User: The target is the bacterial Co2+/Mg2+ efflux protein ApaG: MTPEGAKAPFSRTTHDITVSVRPLYLETESNLFSRKFVFAYFIRIENRGDRTVQLLRRHWLITHDTGKVEEVEGEGVIGKQPFISPGQFHEYNSFCILESMEGFMEGTYTMQRSGGERFEVEIPRFFLKAMSN

The starting binder is a nanobody: QWQLVESGGGLVQAGGSLRLSCTASGRTSNVYANGWYRQTAGNEREWVAFIFSRGTTLYADSVKGRFTISRDNAKNTVYLQMNSLKPEDTAVYYCARWVQRDSKSGFEIYWGQGTPVTVSS

Predicted starting complex, target first:
Amino acid sequence: MTPEGAKAPFSRTTHDITVSVRPLYLETESNLFSRKFVFAYFIRIENRGDRTVQLLRRHWLITHDTGKVEEVEGEGVIGKQPFISPGQFHEYNSFCILESMEGFMEGTYTMQRSGGERFEVEIPRFFLKAMSN
Amino acid sequence: QWQLVESGGGLVQAGGSLRLSCTASGRTSNVYANGWYRQTAGNEREWVAFIFSRGTTLYADSVKGRFTISRDNAKNTVYLQMNSLKPEDTAVYYCARWVQRDSKSGFEIYWGQGTPVTVSS
């Protein structure tokens, strides 16, 4: 479930969980004068394993082209801690504002299997570039 | 503290229309986007549409051309006009609001309570 015309996603698999991210620059919502560059990102988390997992926490590192790094950490994604059964996926979307025309995001999800085992799933680094569409 | 309240859901025949409303009960600054999500039984919420502060709209492929998101800033209300409804559109519809705090790169999301929509064949 992504906007038409979006490029191929950035993707990585960790512990049989595949995380794919598709960024989208929102030119009309951005403001060069105030140096605010707005991006949407669309994420798909697919469980290719054989046990249900629950997404518990997210941990983001946001790197601006200026070298500034911001950290965002919290429970769940978009206010939810979804369960993802074998062969199923969870999709969500969110936004990021950069103070520079370019940068990137990366991070991890903390997941839990039935039975309580916790593990980390990598979110692939994806580049954010302010470009006219 | 403010709340998002959805209304306008109900039972409708396939091919029919409904207009959902989402009204915020208080003033909120730094709202960057409003959206609609929906959730069917046994599944997680899926994104339906966004409207951004400067008027950009985005739609999921499954609703493009049938649903229209709009807003009335004077009433602090966001609408979802749903036309040509299909049984597959049956879900609880939630509005969401994205708020940036203190000029950080991240956003906070606030959810409404949901309004059920049933589309009968």
């Amino acid at each position: 479930m992504t906007p038409e015309g979006a490029k191929a996603p950035f993707s990585r698999t960790t512990h049989d969980i595949t995380v794919s991210v598709r960024p989208l620059y929102l030119e009309t919502e951005s403001n060069l004068f105030s140096r605010k560059f707005v991006f949407a990102y669309f994420i798909r988390i697919e469980n290719r394993g054989d046990r249900t997992v629950q997404l518990l926490r997210r941990h983001w590192l946001i790197t601006h082209d200026t070298g500034k790094v911001e950290e965002v950490e919290g429970e769940g994604v978009i206010g939810k801690q979804p369960f993802i059964s074998p062969g199923q996926f969870h999709e969500y979307n969110s936004f990021c504002i950069l103070e520079s025309m370019e940068g990137f995001m990366e991070g991890t999800y903390t997941m839990q299997r039935s039975g309580g085992e916790r593990f980390e799933v990598e979110i692939p680094r994806f580049f954010l570039k302010a470009m006219s569409n | 503290q403010w709340q998002l309240v959805e209304s306008g859901g109900g039972l409708v025949q396939a091919g029919g229309s409904l207009r959902l409303s989402c009204t915020a009960s208080g003033r909120t600054s730094n709202v960057y986007a409003n959206g609609w999500y929906r959730q069917t039984a046994g599944n997680e919420r899926e994104w339906v549409a966004f409207i951004f502060s400067r008027g950009t709209t985005l739609y999921a492929d499954s609703v493009k051309g049938r649903f229209t998101i709009s807003r009335d800033n004077a009433k602090n209300t966001v609408y979802l006009q749903m036309n040509s409804l299909k049984p597959e559109d049956t879900a609880v519809y939630y509005c969401a609001r994205w708020v940036q705090r203190d000029s950080k790169s991240g956003f906070e999301i606030y959810w409404g309570q949901g309004t059920p929509v049933t589309v009968s064949s």

Where do they meet?

Reply: The nanobody covers target strands bearing Asn93, Phe95 and Ile97, and reaches the target's Glu29, Glu70 and Ile78. Numbering is sequential along each chain, without an antibody scheme. All structures and binding effects here come from a predictive model, not from experiments.

User: What does L58T do? The binder's Leu58, in CDR2, rests against target Leu24.

Reply: Predicted binding is much weaker than for the start, which remains the incumbent, the best design so far. No reliable pose emerges, but shorter, more polar threonine may suit that hydrophobic spot poorly.

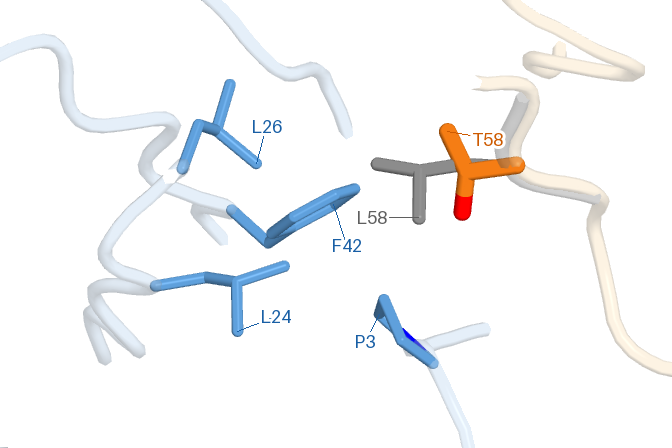
L58T is overlaid on the earlier pose, with the old side chain gray, the new one orange, and target residues including Leu24, Leu26 and Phe42 blue. Here and below, any dashes link polar atoms that lie close in one sampled model; the text goes by what most predictions agree on, which may be fewer bonds.

User: And W98I, in CDR3? Trp98 lies against the target's Ile78, Ser94 and Phe95.

Reply: This design comes out far behind in the prediction. Its placement is too uncertain to read contacts from, though isoleucine, branching close to the backbone, may fit awkwardly here.

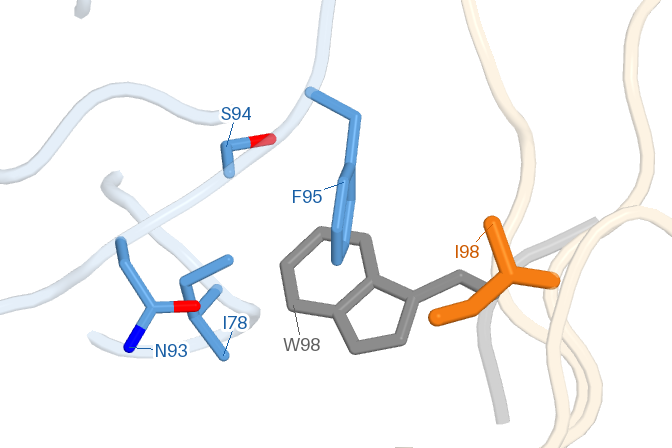
W98I is shown with target Ile78, Ser94 and Phe95.

User: Ser105, also in CDR3, hydrogen-bonds to target Glu70 and the backbone of target Ile97. What about S105N?

Reply: The predicted effect is strongly positive, making this the incumbent. Asn105 keeps both bonds and adds packing against the target's Ile62, Cys96 and Ile97, while binder Gly55 gains a backbone bond to target Glu29. Asparagine probably fills more space while still satisfying the polar partners.

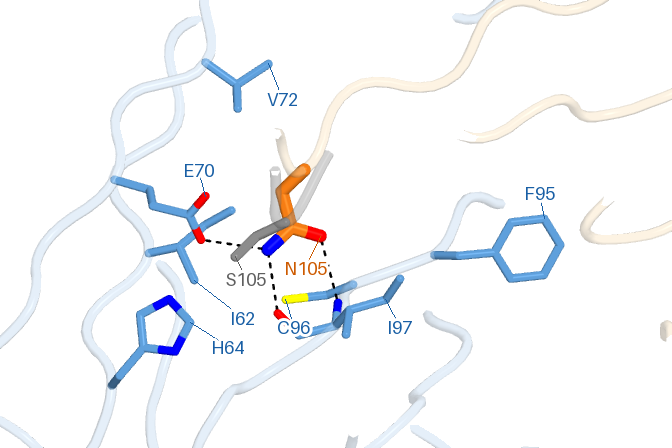
S105N appears among target Ile62, Glu70, Cys96 and Ile97.

User: Suppose R54L is paired with W98L. Arg54, in CDR2, touches target Thr28 and hydrogen-bonds with target Glu29 and Ser30, while Trp98 covers the patch around target Phe95.

Reply: Predicted binding is about the same, so the incumbent stays. Leu54 retains the backbone bond and packing with target Glu29, and Leu98 keeps only target Phe95. Binder Tyr37 picks up target Ile78, while binder Leu58 leaves target Leu24. Neither large side chain seems essential in this setting.

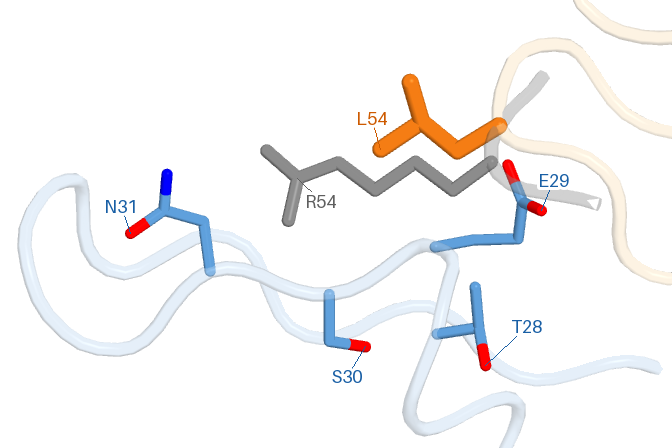
R54L is drawn beside target Thr28, Glu29 and Ser30.

User: How about F52Y with N105Y? Phe52, in CDR2, contacts target Leu26, Glu29 and Phe95, and Asn105 bridges target Glu70 and Ile97.

Reply: The pair underperforms badly in silico. Tyr52 loses target Phe95, as does binder Phe50, and Tyr105 hydrogen-bonds to target His64 in place of Glu70. Added bulk may disturb the fit, but either swap could be responsible.

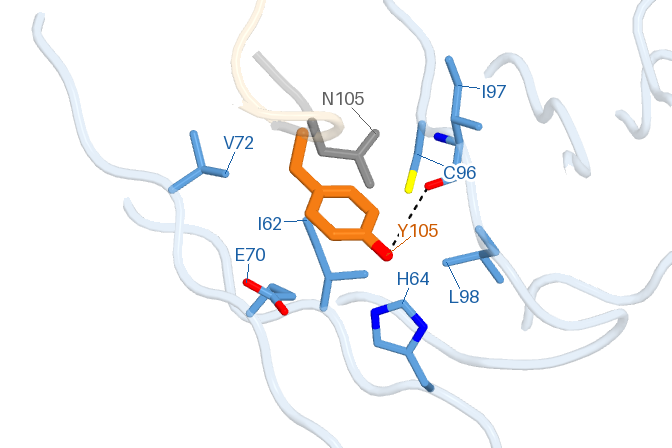
N105Y is shown with target Ile62, His64, Glu70 and Ile97.

User: What of R54A plus T56R? Both original CDR2 residues touch target Glu29 and hydrogen-bond to it.

Reply: Together they are predicted to weaken binding greatly. Ala54 keeps its backbone bond, but Arg56 merely grazes target Tyr25, Glu27 and Thr28, and the bonds from binder positions 55 and 56 to Glu29 vanish. Losing that network plausibly hurts, though the swaps aren't separated.

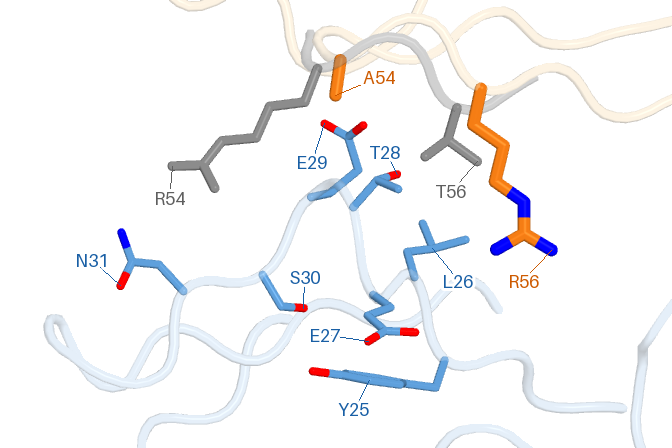
R54A and T56R appear along the target stretch from Tyr25 to Asn31.

User: And F50N with S53P, in CDR2? Phe50 leans on target Asn93 and Phe95, and Ser53 hydrogen-bonds to target Glu29.

Reply: This design comes out ahead in the prediction, and both swaps carry forward. Asn50 hydrogen-bonds to target Asn93, whereas Pro53 only brushes Glu29. Among other shifts, framework Glu44 bonds to the backbone of target Phe83. Amide pairing or a stiffer loop could explain the gain.

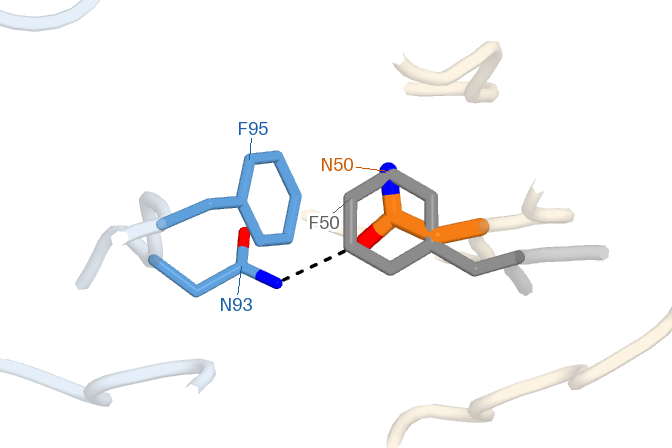
F50N is drawn with target Asn93 and Phe95.

User: In CDR1, Val31 has no steady contact and Ala33 touches target Phe95. What do V31W and A33P do?

Reply: Predicted binding is stronger, so both join the incumbent. Trp31 spreads across the target's Lys36, Val38, Phe95 and Ile97, while binder Tyr32 gives up the latter two. Pro33 stays on Phe95. The broad indole probably covers this hydrophobic surface well, although proline may also help by restraining the loop.

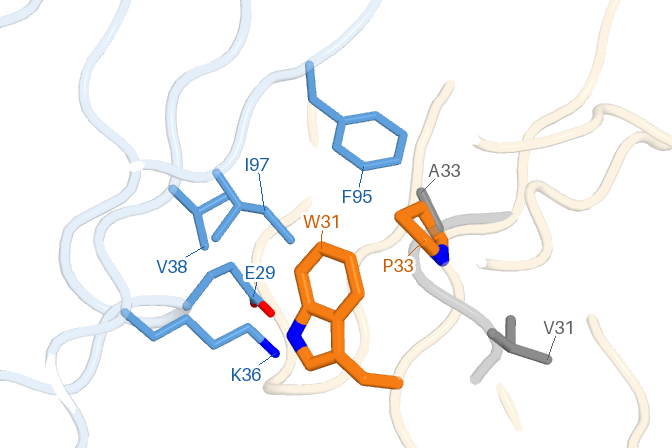
V31W and A33P are shown near target Lys36, Val38, Phe95 and Ile97, with the old binder overlaid on the new pose.

User: What about R54N alone? Arg54 now lies against target Thr28 and Glu29, with a backbone bond to the latter.

Reply: The predicted effect is strongly negative, and there is no dependable pose to explain it. Since leucine is tolerated in an earlier pair, asparagine may lack the nonpolar surface this position uses.

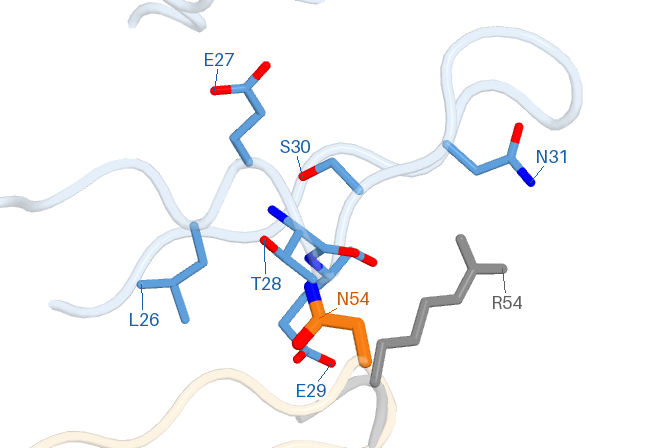
R54N is overlaid on the earlier pose beside target Thr28, Glu29 and Ser30.

User: Phe107, in CDR3, sits against target Phe95 and Ile97. How does F107M fare?

Reply: It underperforms the incumbent in silico. Met107 keeps Ile97 but loses Phe95, suggesting that contact between the aromatic rings matters. New packing by binder Leu58 and Trp111 apparently doesn't compensate.

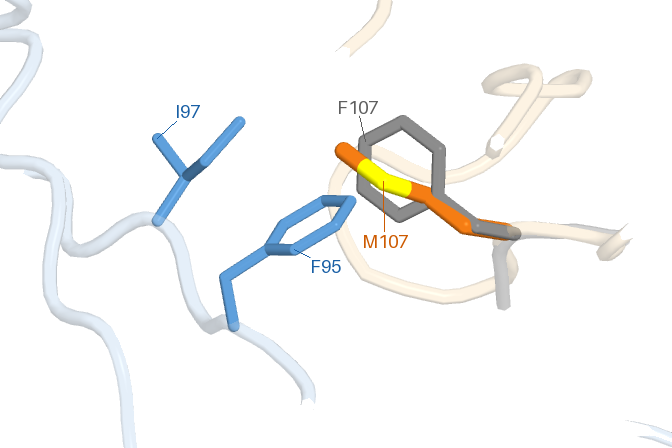
F107M appears with target Phe95 and Ile97.

User: And N50D, where Asn50 hydrogen-bonds to target Asn93?

Reply: The predicted effect is roughly neutral, and Asn50 stays. Aspartate scarcely reaches Asn93, and binder Trp31 loses target Val38, Phe95 and Ile97. The contacts don't explain why this costs so little.

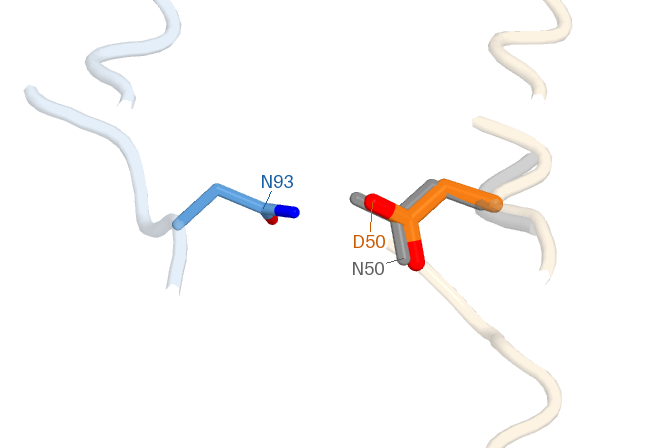
N50D is drawn beside target Asn93.

User: What happens with L58F and N105L? Leu58 now only skims target Leu24, Ala40 and Phe42, while Asn105 bonds to target Glu70 and Ile97.

Reply: The design comes out behind in the prediction. Phe58 settles against the target's Leu24, Leu26 and Phe42, but Leu105 loses the hydrogen bonds and hardly meets Glu70. That loss probably outweighs the added packing, though neither swap is isolated.

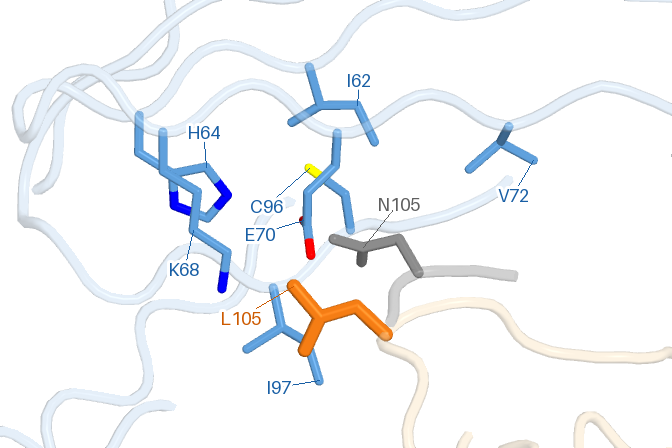
N105L is shown among target Ile62, Glu70, Cys96 and Ile97.

User: Ser103 and Lys104, in CDR3, both graze target Glu70. What about S103R with K104E?

Reply: They come out about level in the prediction and aren't kept. Arg103 finds no steady partner, and Glu104 puts a negative charge near Glu70. These positions may be exposed enough for water to soften the repulsion.

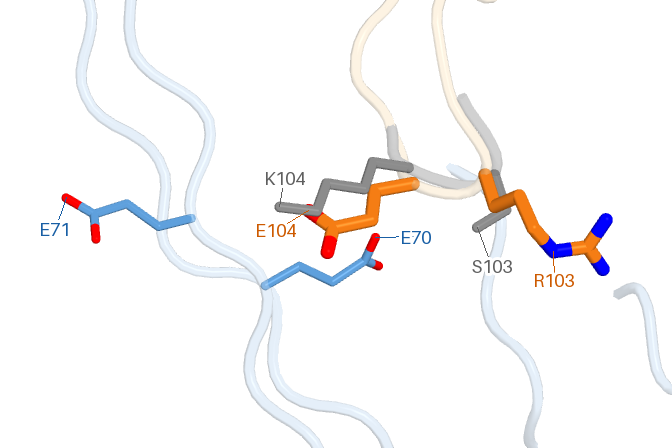
K104E and S103R appear near target Glu70 and Glu71.

User: How about P53K with T56N? Pro53 lightly touches target Glu29, which Thr56 holds through packing and hydrogen bonds.

Reply: Predicted binding is far weaker. Lys53 gains a backbone bond to Glu29 but approaches the target's positive Lys36. Asn56 keeps the backbone bond and loses the side-chain one, and binder Trp31 sheds most of its packing. Repulsion, the missing bond or a looser loop could each contribute.

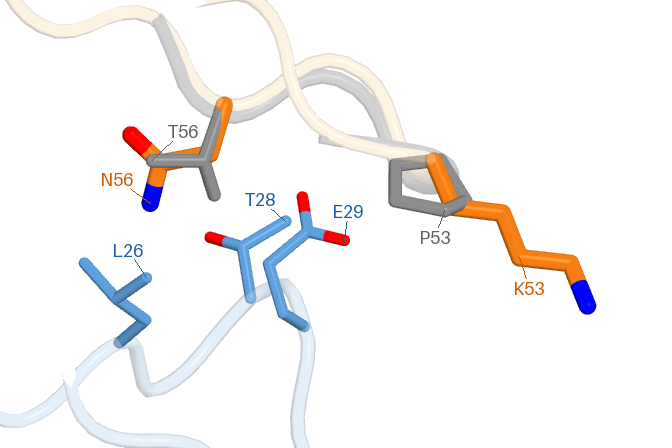
T56N and P53K are drawn with target Leu26, Thr28 and Glu29.

User: And R54K with K104T? Arg54 rests on target Thr28 and Glu29, while Lys104 just reaches target Glu70.

Reply: This design roughly matches the incumbent in silico and doesn't replace it. Lys54 reproduces arginine's contacts, as seems reasonable for another long side chain. Thr104 touches target Ile97 and hydrogen-bonds to target Glu99, without evident net benefit.

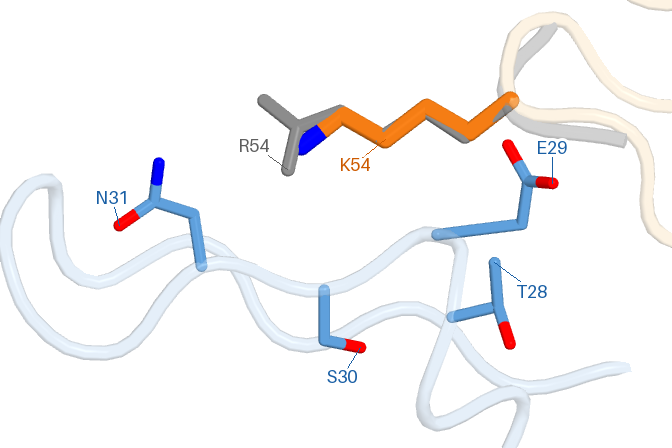
R54K is shown beside target Thr28, Glu29 and Ser30.

User: What do S103H and K104Y do, replacing the serine and lysine that skim target Glu70?

Reply: Predicted binding is essentially unchanged, so the incumbent stands. His103 makes only glancing contacts. Tyr104 bonds to the backbone of target Arg35 and lies against target His64, Glu70, Ile97, Leu98 and Glu99. Why the extra contact brings no gain is unclear.

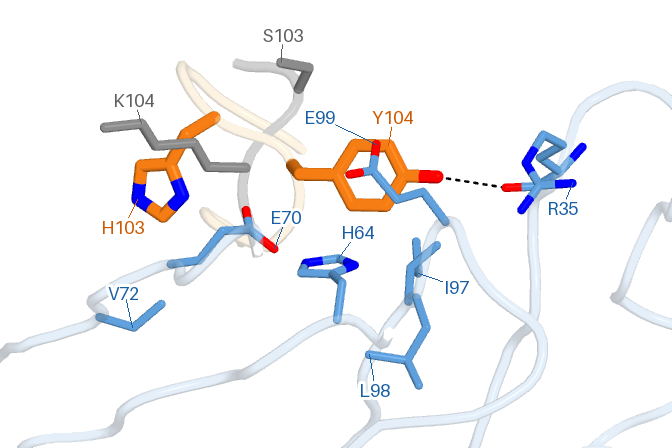
K104Y and S103H appear with target Arg35, His64, Glu70 and Glu99.

User: Which design is best overall?

Reply: The one carrying V31W, A33P, F50N, S53P and S105N, which has a confidently modelled interface and comes out far ahead of the start in the prediction: QWQLVESGGGLVQAGGSLRLSCTASGRTSNWYPNGWYRQTAGNEREWVANIFPRGTTLYADSVKGRFTISRDNAKNTVYLQMNSLKPEDTAVYYCARWVQRDSKNGFEIYWGQGTPVTVSS

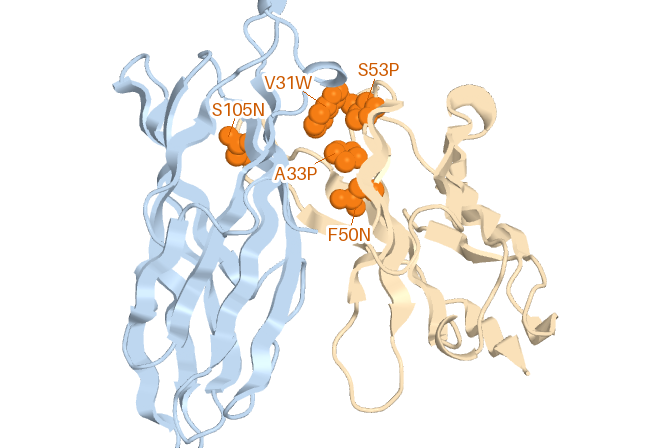
The whole final complex shows the target in pale blue and the binder in pale orange, with side chains that differ from the start as orange spheres.

User: What does this target want from a binder?

Reply: The predictions favor hydrophobic cover around target Phe95 and Ile97, supplied by the binder's Trp31, Pro33, Phe52, Trp98 and Phe107. Phenylalanine is preferred to methionine at 107, and position 98 tolerates leucine in one paired design.

Around that patch, they favor compact polar side chains. The clearest case is binder Asn105, linking target Glu70 with the Ile97 backbone. Binder Thr56 and the neighboring backbone hold target Glu29, supported by a side chain with some aliphatic length at 54, such as arginine, lysine or leucine. Asn50, facing target Asn93, is favored together with Pro53, and aspartate does about as well at 50. Binder positions 103 and 104 accept varied chemistry without gain.

The predictions argue against threonine at binder position 58, isoleucine at 98 and asparagine at 54. Less certainly, because the swaps come in pairs, they also disfavor tyrosine or leucine at 105, a positive charge near target Lys36, and replacements for Thr56 that give up its side-chain bond to target Glu29.